User: Which surface does this nanobody cover on its target, an ArnR1-like winged helix-turn-helix protein from unclassified Nitrososphaerota?

Reply: It lies across a largely helical face, reaching from the loop near the N-terminus to the C-terminal tail. All structures and binding outcomes here come from computation, not measurement.

User: These are the sequences, each numbered sequentially rather than by an antibody scheme.

Target: MTKNRSRTEITIMMLESARAGATKTRMMYKASLSHGQLIRYMKYLQQNDLLTSEKGTQVYRPTEKGLRLLSVLNDLSKMVHNSKNYHMLEP

Starting nanobody: QVQLVESGGGLVQPGGSLRLSCAASGFTVSNYWMYWVRQAPGKGPEWLSHMDPGSGYTKYTDSVKGRFTISRDNAKNTLYLQMNSLKPDDTAVYYCVALGISGPLSLYWGQGTQVTVSS

Here is the predicted structure of the unmutated complex.
Amino acid sequence: MTKNRSRTEITIMMLESARAGATKTRMMYKASLSHGQLIRYMKYLQQNDLLTSEKGTQVYRPTEKGLRLLSVLNDLSKMVHNSKNYHMLEP
Amino acid sequence: QVQLVESGGGLVQPGGSLRLSCAASGFTVSNYWMYWVRQAPGKGPEWLSHMDPGSGYTKYTDSVKGRFTISRDNAKNTLYLQMNSLKPDDTAVYYCVALGISGPLSLYWGQGTQVTVSS
């Protein structure tokens, strides 16, 4: 649970856990975050328009930008063994 | 006008070393995910290593772990790849890739630098 992990790994796990909607507590469990990590990464993802809350709820979902980032991070990490499904993001 | 310019490639014998540089302009390298990717003749691109924004946490693909070292010099806004114990299989064009999330999601590739490992 408290193992040192990269921003890439944490970003991927948080956005994946929130695909169908997730509370802060669910994201913390699914991504194995400490409370401090949850606070820091929630701020980071929201400030960069990657994660948003549903109005009037405690449920969070990736934004469209967040889903695109998730796709790019996954594609880059898989280049070695799965070129058939590569899609290079253009600006 | 984002620009990534790789350099430091060349011809080297097996067992040799090279250091690649990627000089960046138009953005701050420590704010971006920075990657080294290579493409060997007749193959698709291969992710080698990346450096996270901020902390600079690094990760490597297994085939280069222990031989290659990614680093950055924030004062020079430059990413590096130190390549040791080079093998013929490392022959490829090496690209610097930058992924940014400030504003629109952006992905930039350099022009590449050729590395040839041959007797």

Every replacement is in the binder and is compared with the parent, the best design so far. In CDR2, Asp52 packs against target Arg7 and hydrogen-bonds to Thr8 and the backbone of both. What is Asp52Tyr predicted to do to engagement?

Reply: Engagement is probably weaker. Tyrosine rests on target Arg7 and Thr8 and bonds to Thr11, but the original hydrogen bonds disappear. A small carboxylate seems better suited to the exposed backbone at this helix's start.

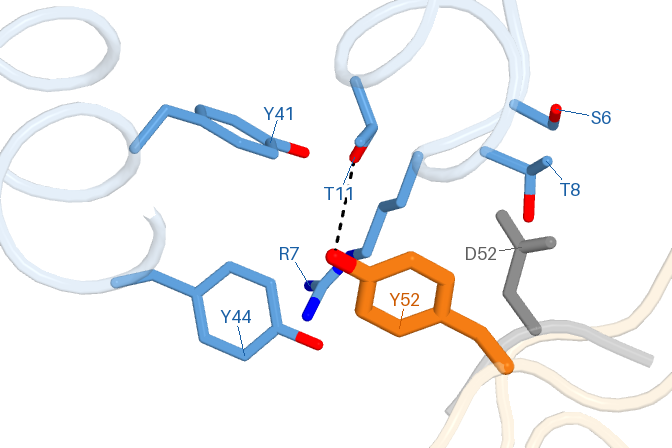
Asp52Tyr near target Arg7, Thr8 and Thr11, with the old side chain gray, the new one orange and target residues blue. Only one of the repeated predictions is pictured each time, with dashes for its possible hydrogen bonds; the text counts only contacts that most of the models share.

User: Trp33 in CDR1 touches target Arg7 and Leu73 and hydrogen-bonds to Thr8. Would Trp33Phe be expected to raise or lower binding?

Reply: Lower it, most likely. Phenylalanine keeps only the Arg7 contact, presumably because it lacks the indole NH for Thr8 and the reach for Leu73.

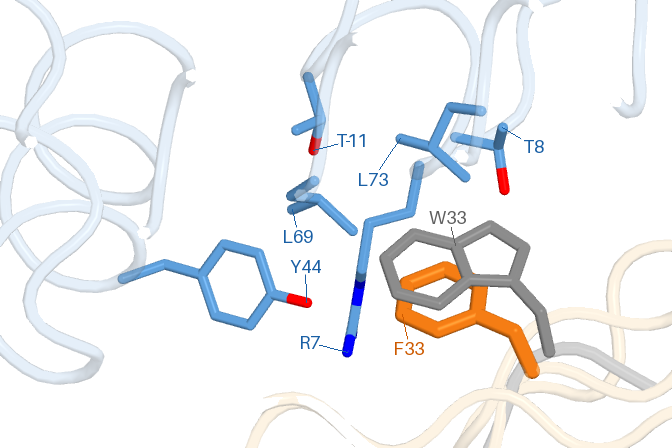
Trp33Phe near target Arg7, Thr8 and Leu73.

User: Tyr35 in CDR1 sits against target Leu76, and Leu99 in CDR3 against Leu69, Val72 and Leu73. Does Tyr35Ala with Leu99Tyr improve predicted binding?

Reply: No, predicted binding declines sharply. The binder shifts, Ala35 has no lasting contact, and Tyr99 meets target Leu73 and Leu76 while leaving Leu69 and Val72. Moving the ring apparently fails to preserve the hydrophobic fit, though the two effects cannot be separated.

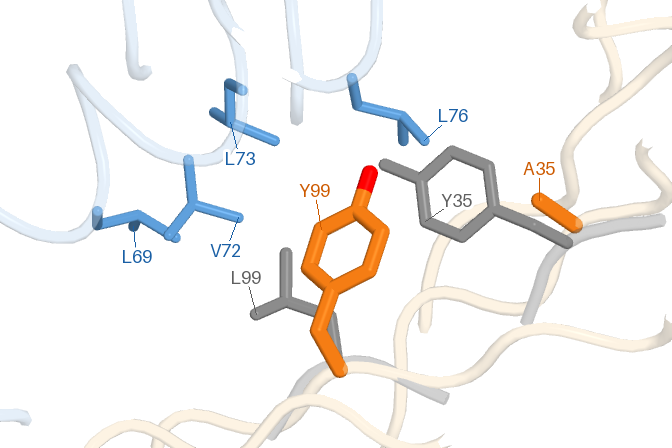
Tyr35Ala and Leu99Tyr near target Leu69, Val72, Leu73 and Leu76.

User: Tyr57 in CDR2 leans on target Ser6. How does Tyr57Phe compare with the parent?

Reply: It probably matches it. Phenylalanine keeps that contact, suggesting the hydroxyl adds little.

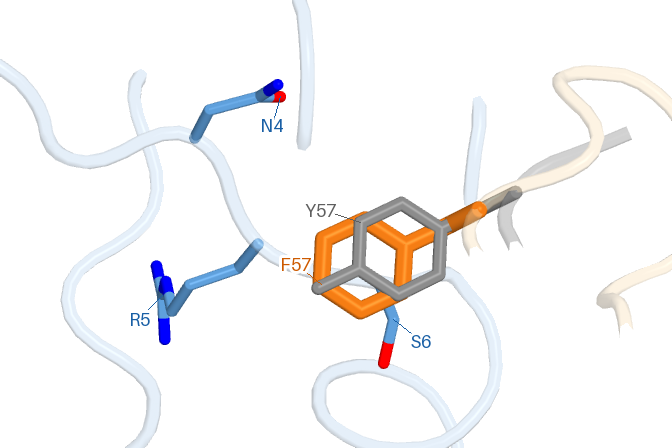
Tyr57Phe beside target Asn4, Arg5 and Ser6.

User: Pro53 in CDR2 packs against target Arg7. Would Pro53Ala strengthen the modelled grip?

Reply: No, the predicted grip weakens. Alanine only grazes Arg7. Proline's ring likely supplies packing surface and may also steady the loop beside binder Asp52.

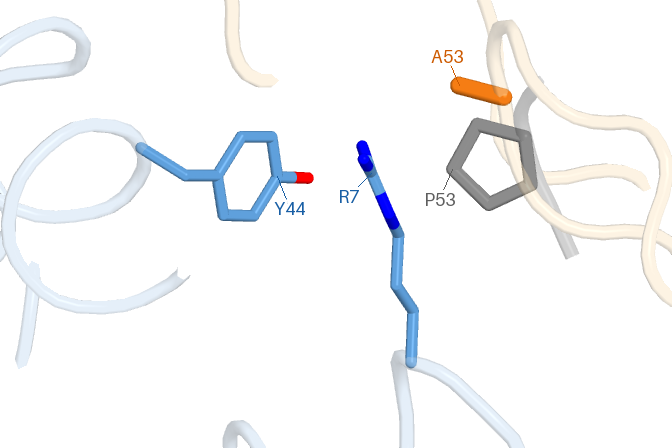
Pro53Ala near target Arg7 and Tyr44.

User: Take Tyr35Leu with Pro53Gly, at the positions touching target Leu76 and Arg7 respectively. What happens to predicted engagement?

Reply: It is probably far weaker, and no reliable binding arrangement emerges. Lost aromatic bulk and a looser CDR2 could both contribute.

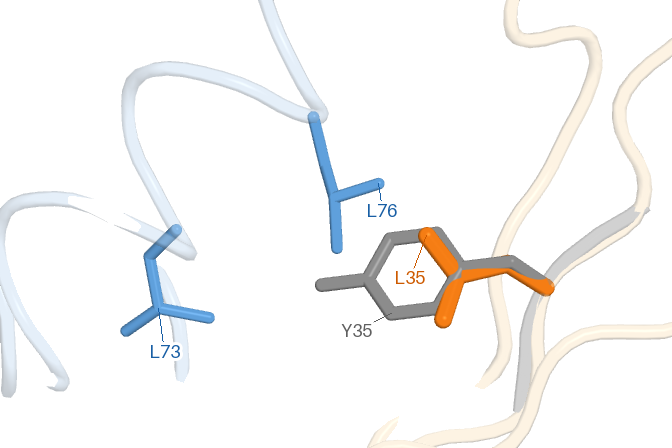
Tyr35Leu near target Leu73 and Leu76, with the mutant laid onto the parent's pose.

User: Ile101 in CDR3 nestles against target Tyr44, Asn48 and Leu69, and its backbone bonds to Lys65. Would Ile101Trp be expected to raise or lower binding?

Reply: Lower it, most likely. Tryptophan keeps the backbone bond, hydrogen-bonds to target Tyr44 and touches Asn48, Leu50 and Leu69. Elsewhere, binder Trp109 trades target Met79 for Pro91. The local contacts do not explain the decline, though the larger ring may fit less comfortably.

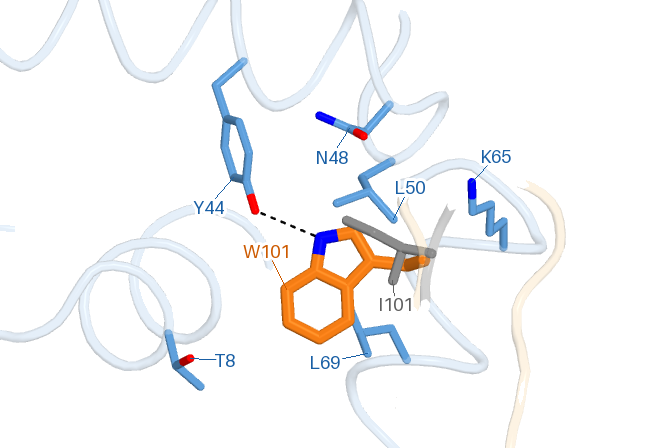
Ile101Trp near target Tyr44, Asn48, Leu50 and Leu69.

User: Does Tyr35Met alone, replacing the ring against target Leu76, improve computed binding?

Reply: No, predicted binding falls steeply, and the binder cannot be placed with confidence. Hydrophobicity alone seems insufficient: tyrosine's broad, rigid shape may matter, as the paired replacements at this position also suggest.

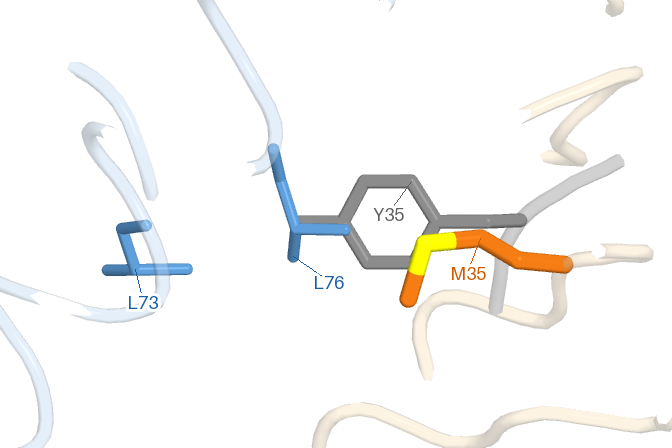
Tyr35Met near target Leu73 and Leu76.

User: Ile101 contacts target Tyr44, Asn48, Lys65 and Leu69, while Leu107, also in CDR3, touches Leu89. Evaluate Ile101Thr with Leu107Pro.

Reply: This mutant probably falls far short of the parent, and its placement is uncertain. Threonine brings polarity to a largely nonpolar site, and proline may distort CDR3. Either could be responsible.

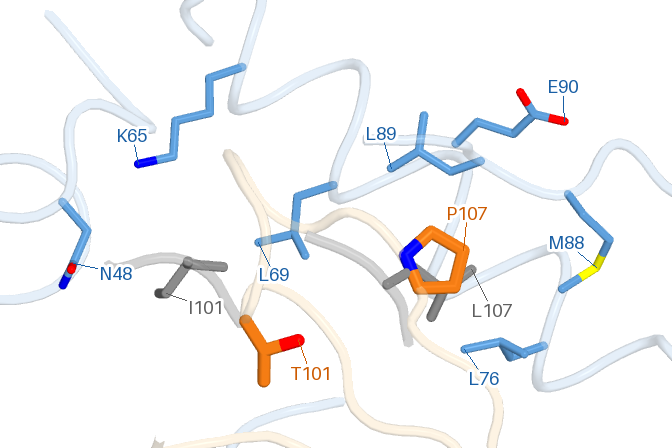
Ile101Thr and Leu107Pro near target Asn48, Leu69 and Leu89, with the mutant laid onto the parent's pose.

User: Tyr57 touches target Ser6, and Leu105 in CDR3 lies against Arg68, Leu69 and Leu89. Would Tyr57Glu with Leu105His be expected to strengthen the grip?

Reply: No, the predicted grip is much weaker, with no dependable model of the complex. Polar histidine may suit those leucines poorly, but the new charge at 57 could also matter.

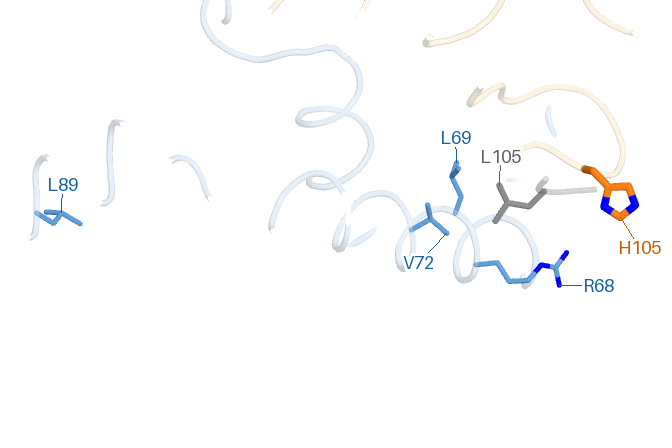
Leu105His near target Arg68, Leu69, Val72 and Leu89.

User: What does Tyr57His, changing only the ring against target Ser6, do to predicted engagement?

Reply: Probably very little. Histidine still rests on Ser6, so this position appears to tolerate a smaller, more polar ring.

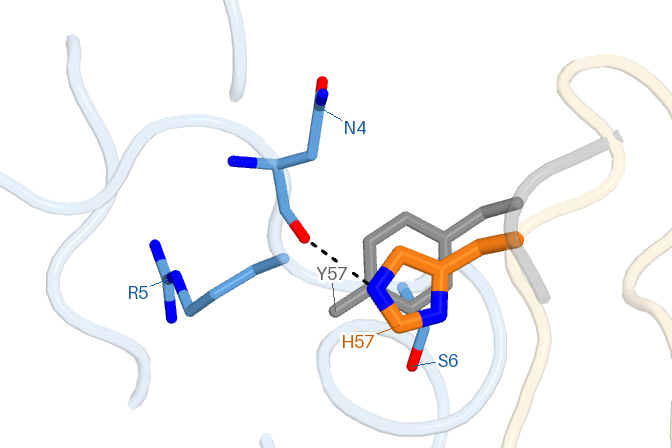
Tyr57His beside target Asn4, Arg5 and Ser6.

User: Trp33 contacts target Arg7, Thr8 and Leu73, and the backbone of Gly103 in CDR3 bonds to Lys65. Is Trp33Arg with Gly103Glu predicted to raise or lower binding?

Reply: Lower it greatly, most likely, and no convincing pose is found. Arginine removes the indole and could repel target Arg7, although the glutamate's share is unknown.

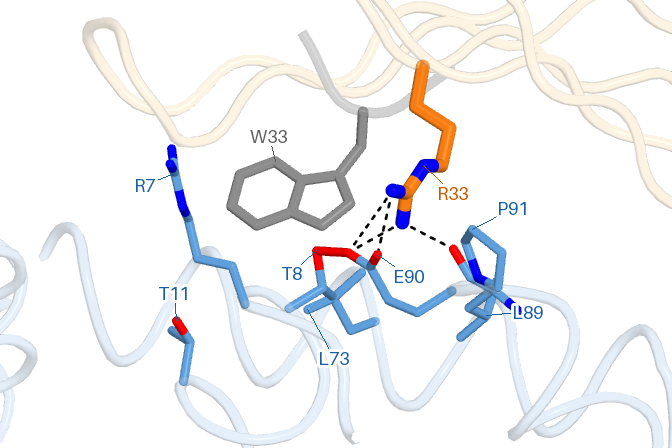
Trp33Arg near target Arg7, Thr8 and Leu73.

User: Does Ile101Ser, at the site formed by target Tyr44, Asn48 and Leu69, improve modelled binding?

Reply: No, predicted binding drops heavily, and the model settles on no trustworthy arrangement. Serine is probably too small and polar to fill the site.

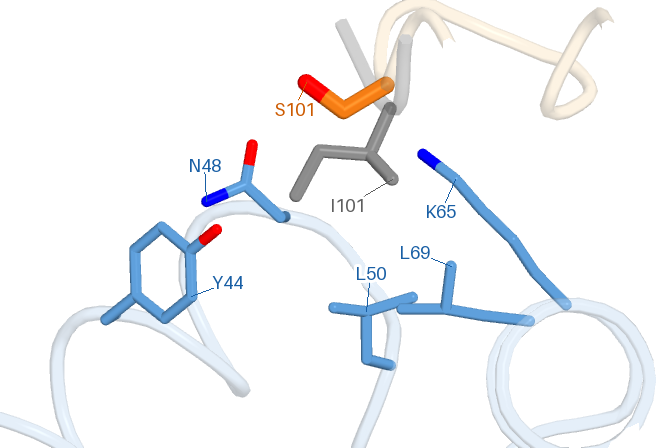
Ile101Ser near target Tyr44, Asn48 and Leu69, with the mutant laid onto the parent's pose.

User: Gly54 in CDR2 just brushes target Arg7, and Ile101 fills that same site by Lys65. Evaluate Gly54Pro with Ile101Lys.

Reply: It probably underperforms the parent by a wide margin, with no reliable placement. Lysine would put positive charge near target Lys65 and nonpolar Leu69, while proline could strain the CDR2 turn. This pair cannot distinguish those explanations.

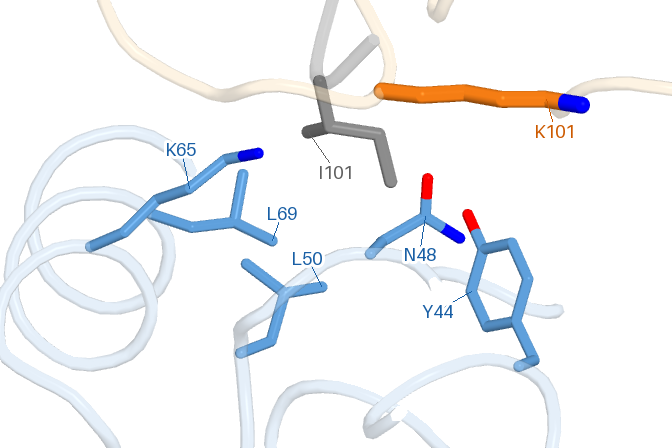
Ile101Lys near target Tyr44, Lys65 and Leu69, with the mutant laid onto the parent's pose.

User: Tyr57 rests on target Ser6, while Tyr108 in CDR3 has no persistent target contact. Would Tyr57Gln with Tyr108Asn strengthen the modelled grip?

Reply: Yes, the predicted grip is stronger, and this mutant becomes the parent. Gln57 keeps Ser6 and hydrogen-bonds to the backbone of target Asn4, while Asn108 makes no steady contact.

The binder also shifts. Framework residues Pro45, Glu46 and Trp47 gain target Glu90, His81 and Leu89 respectively, while binder Trp33, Val37 and His50 release target Arg7, Met79 and Thr8. Glutamine's flexible amide plausibly suits the target's loop, but Asn108 may act indirectly, so neither earns sole credit.

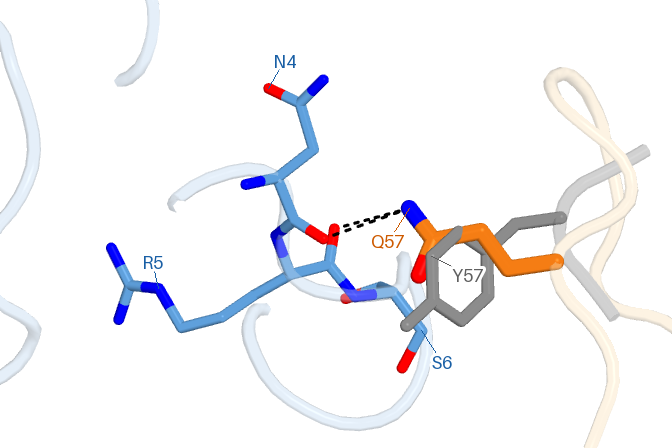
Tyr57Gln beside target Asn4, Arg5 and Ser6.

User: In this parent, Leu105 touches target Arg68, Leu69 and Met88. What is Leu105Phe predicted to do to engagement?

Reply: Engagement is probably much weaker. Phenylalanine keeps Arg68 and Leu69 but exchanges Met88 for Val72. The pose moves, and binder Trp47, Tyr95 and Leu107 lose target Leu89, Pro91 and Met88 respectively. The rigid ring may disturb packing against the tail.

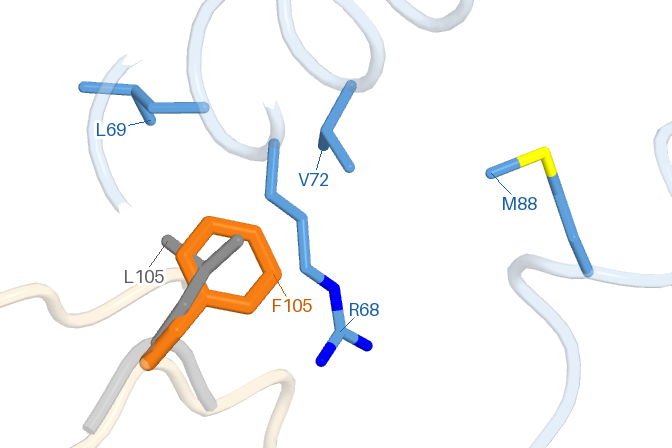
Leu105Phe near target Arg68, Leu69, Val72 and Met88.

User: Asp52 now hydrogen-bonds to target Ser6 and Thr8 and the backbone of Arg7 and Thr8, while Gly54 skims Arg7. Would Asp52Gln with Gly54Asp be expected to raise or lower binding?

Reply: Lower it substantially, most likely. Asp54 forms a salt bridge with target Arg7, and Gln52 still bonds to Ser6 and Thr8, but the backbone bonds vanish, as with Asp52Tyr. The salt bridge apparently cannot compensate, though losing glycine's flexibility may also hurt.

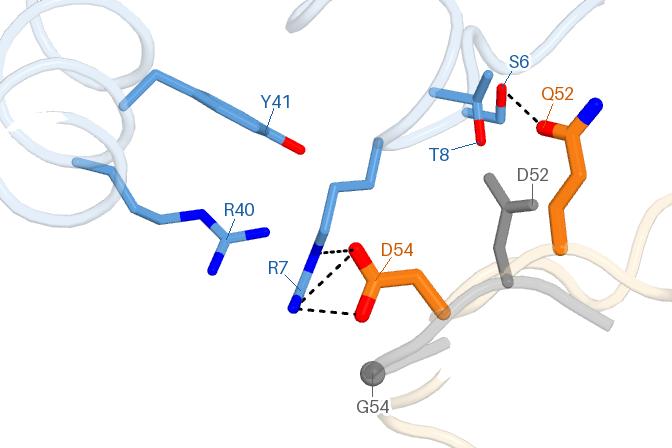
Asp52Gln and Gly54Asp near target Ser6, Arg7 and Thr8.

User: Ile101 still packs against target Tyr44, Asn48 and Leu69. Does Ile101Ala improve computed binding?

Reply: No, predicted binding is far poorer, and the pose becomes uncertain. Alanine is nonpolar yet fares like serine, which points to lost volume as a likely cause.

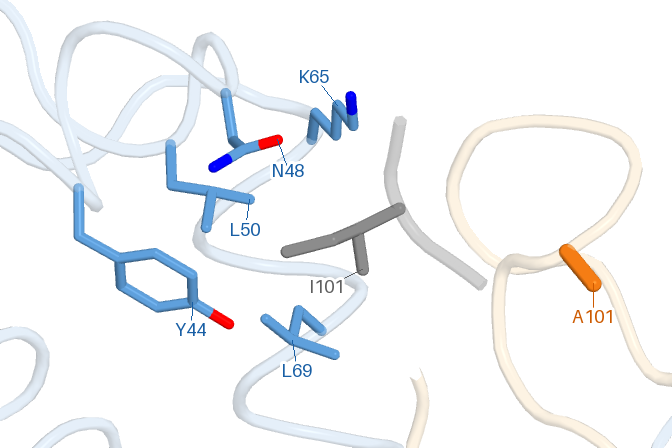
Ile101Ala near target Tyr44, Asn48 and Leu69, with the mutant laid onto the parent's pose.

User: Gly103 makes a backbone hydrogen bond to target Lys65. Evaluate Gly103Pro.

Reply: It probably outperforms the parent and is carried forward. Proline gives up that bond and hardly reaches Lys65. As the pose adjusts, binder Trp33, Trp47 and Asp52 gain packing with target Leu69, Met79 and Arg7 respectively. Binder Glu46 leaves target His81, Trp47 leaves Leu89, and Asp52 loses its Ser6 bond. The local contacts do not explain the gain, but proline may hold CDR3 in a favorable shape.

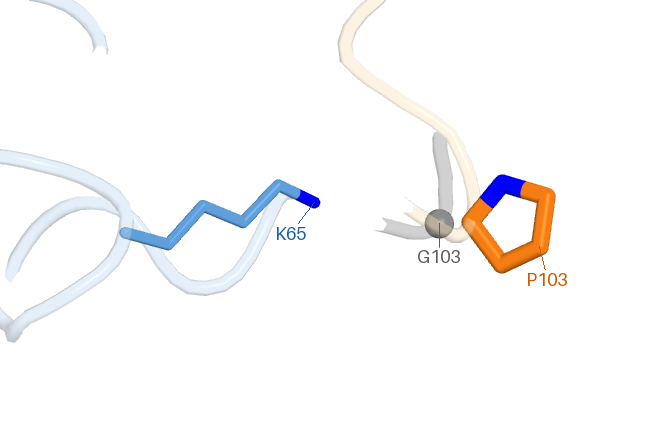
Gly103Pro beside target Lys65.

User: Which design is best overall?

Reply: The one carrying Tyr57Gln, Gly103Pro and Tyr108Asn. It is predicted to bind far better than the start, with a confidently modelled interface.

Final nanobody: QVQLVESGGGLVQPGGSLRLSCAASGFTVSNYWMYWVRQAPGKGPEWLSHMDPGSGQTKYTDSVKGRFTISRDNAKNTLYLQMNSLKPDDTAVYYCVALGISPPLSLNWGQGTQVTVSS

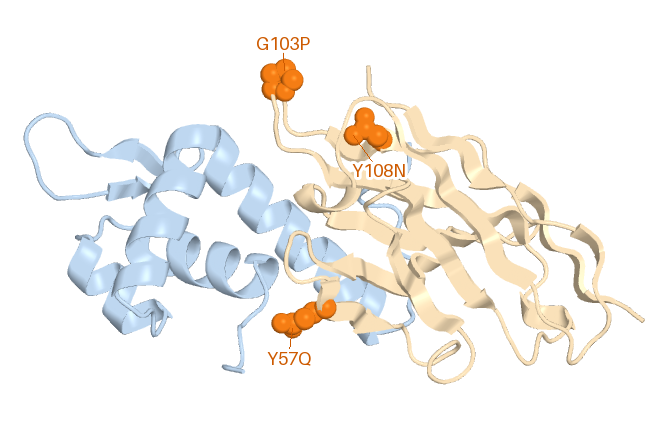
The final complex, with the target pale blue, the binder pale orange and side chains that differ from the start as orange spheres.

User: What does this target want from a binder?

Reply: At the start of the target's first helix, the predictions favor Asp52 bonding to the Arg7 and Thr8 backbone, Pro53 against Arg7, and Trp33 bridging Thr8 and the nearby leucines. Along the hydrophobic face, they favor aromatic Tyr35 against target Leu76, and medium-sized aliphatic side chains in CDR3: Ile101 by target Tyr44, Asn48 and Leu69, and Leu105 by Arg68 and Leu69. Binder Leu99 and Leu107 cover target Val72 and Leu89, though neither is tested alone. Framework residues add contacts toward the target's tail, including binder Trp47 on Met79 and Thr61 bonding to Ser83.

Binder position 57 accepts several neutral side chains, with glutamine favored in combination with Asn108, and proline is preferred at 103. The predictions argue against shrinking or greatly enlarging Ile101, removing the ring at 35, shrinking Trp33 or Pro53, putting a bulky ring at 105, or giving up Asp52's backbone bonds for new contacts nearby.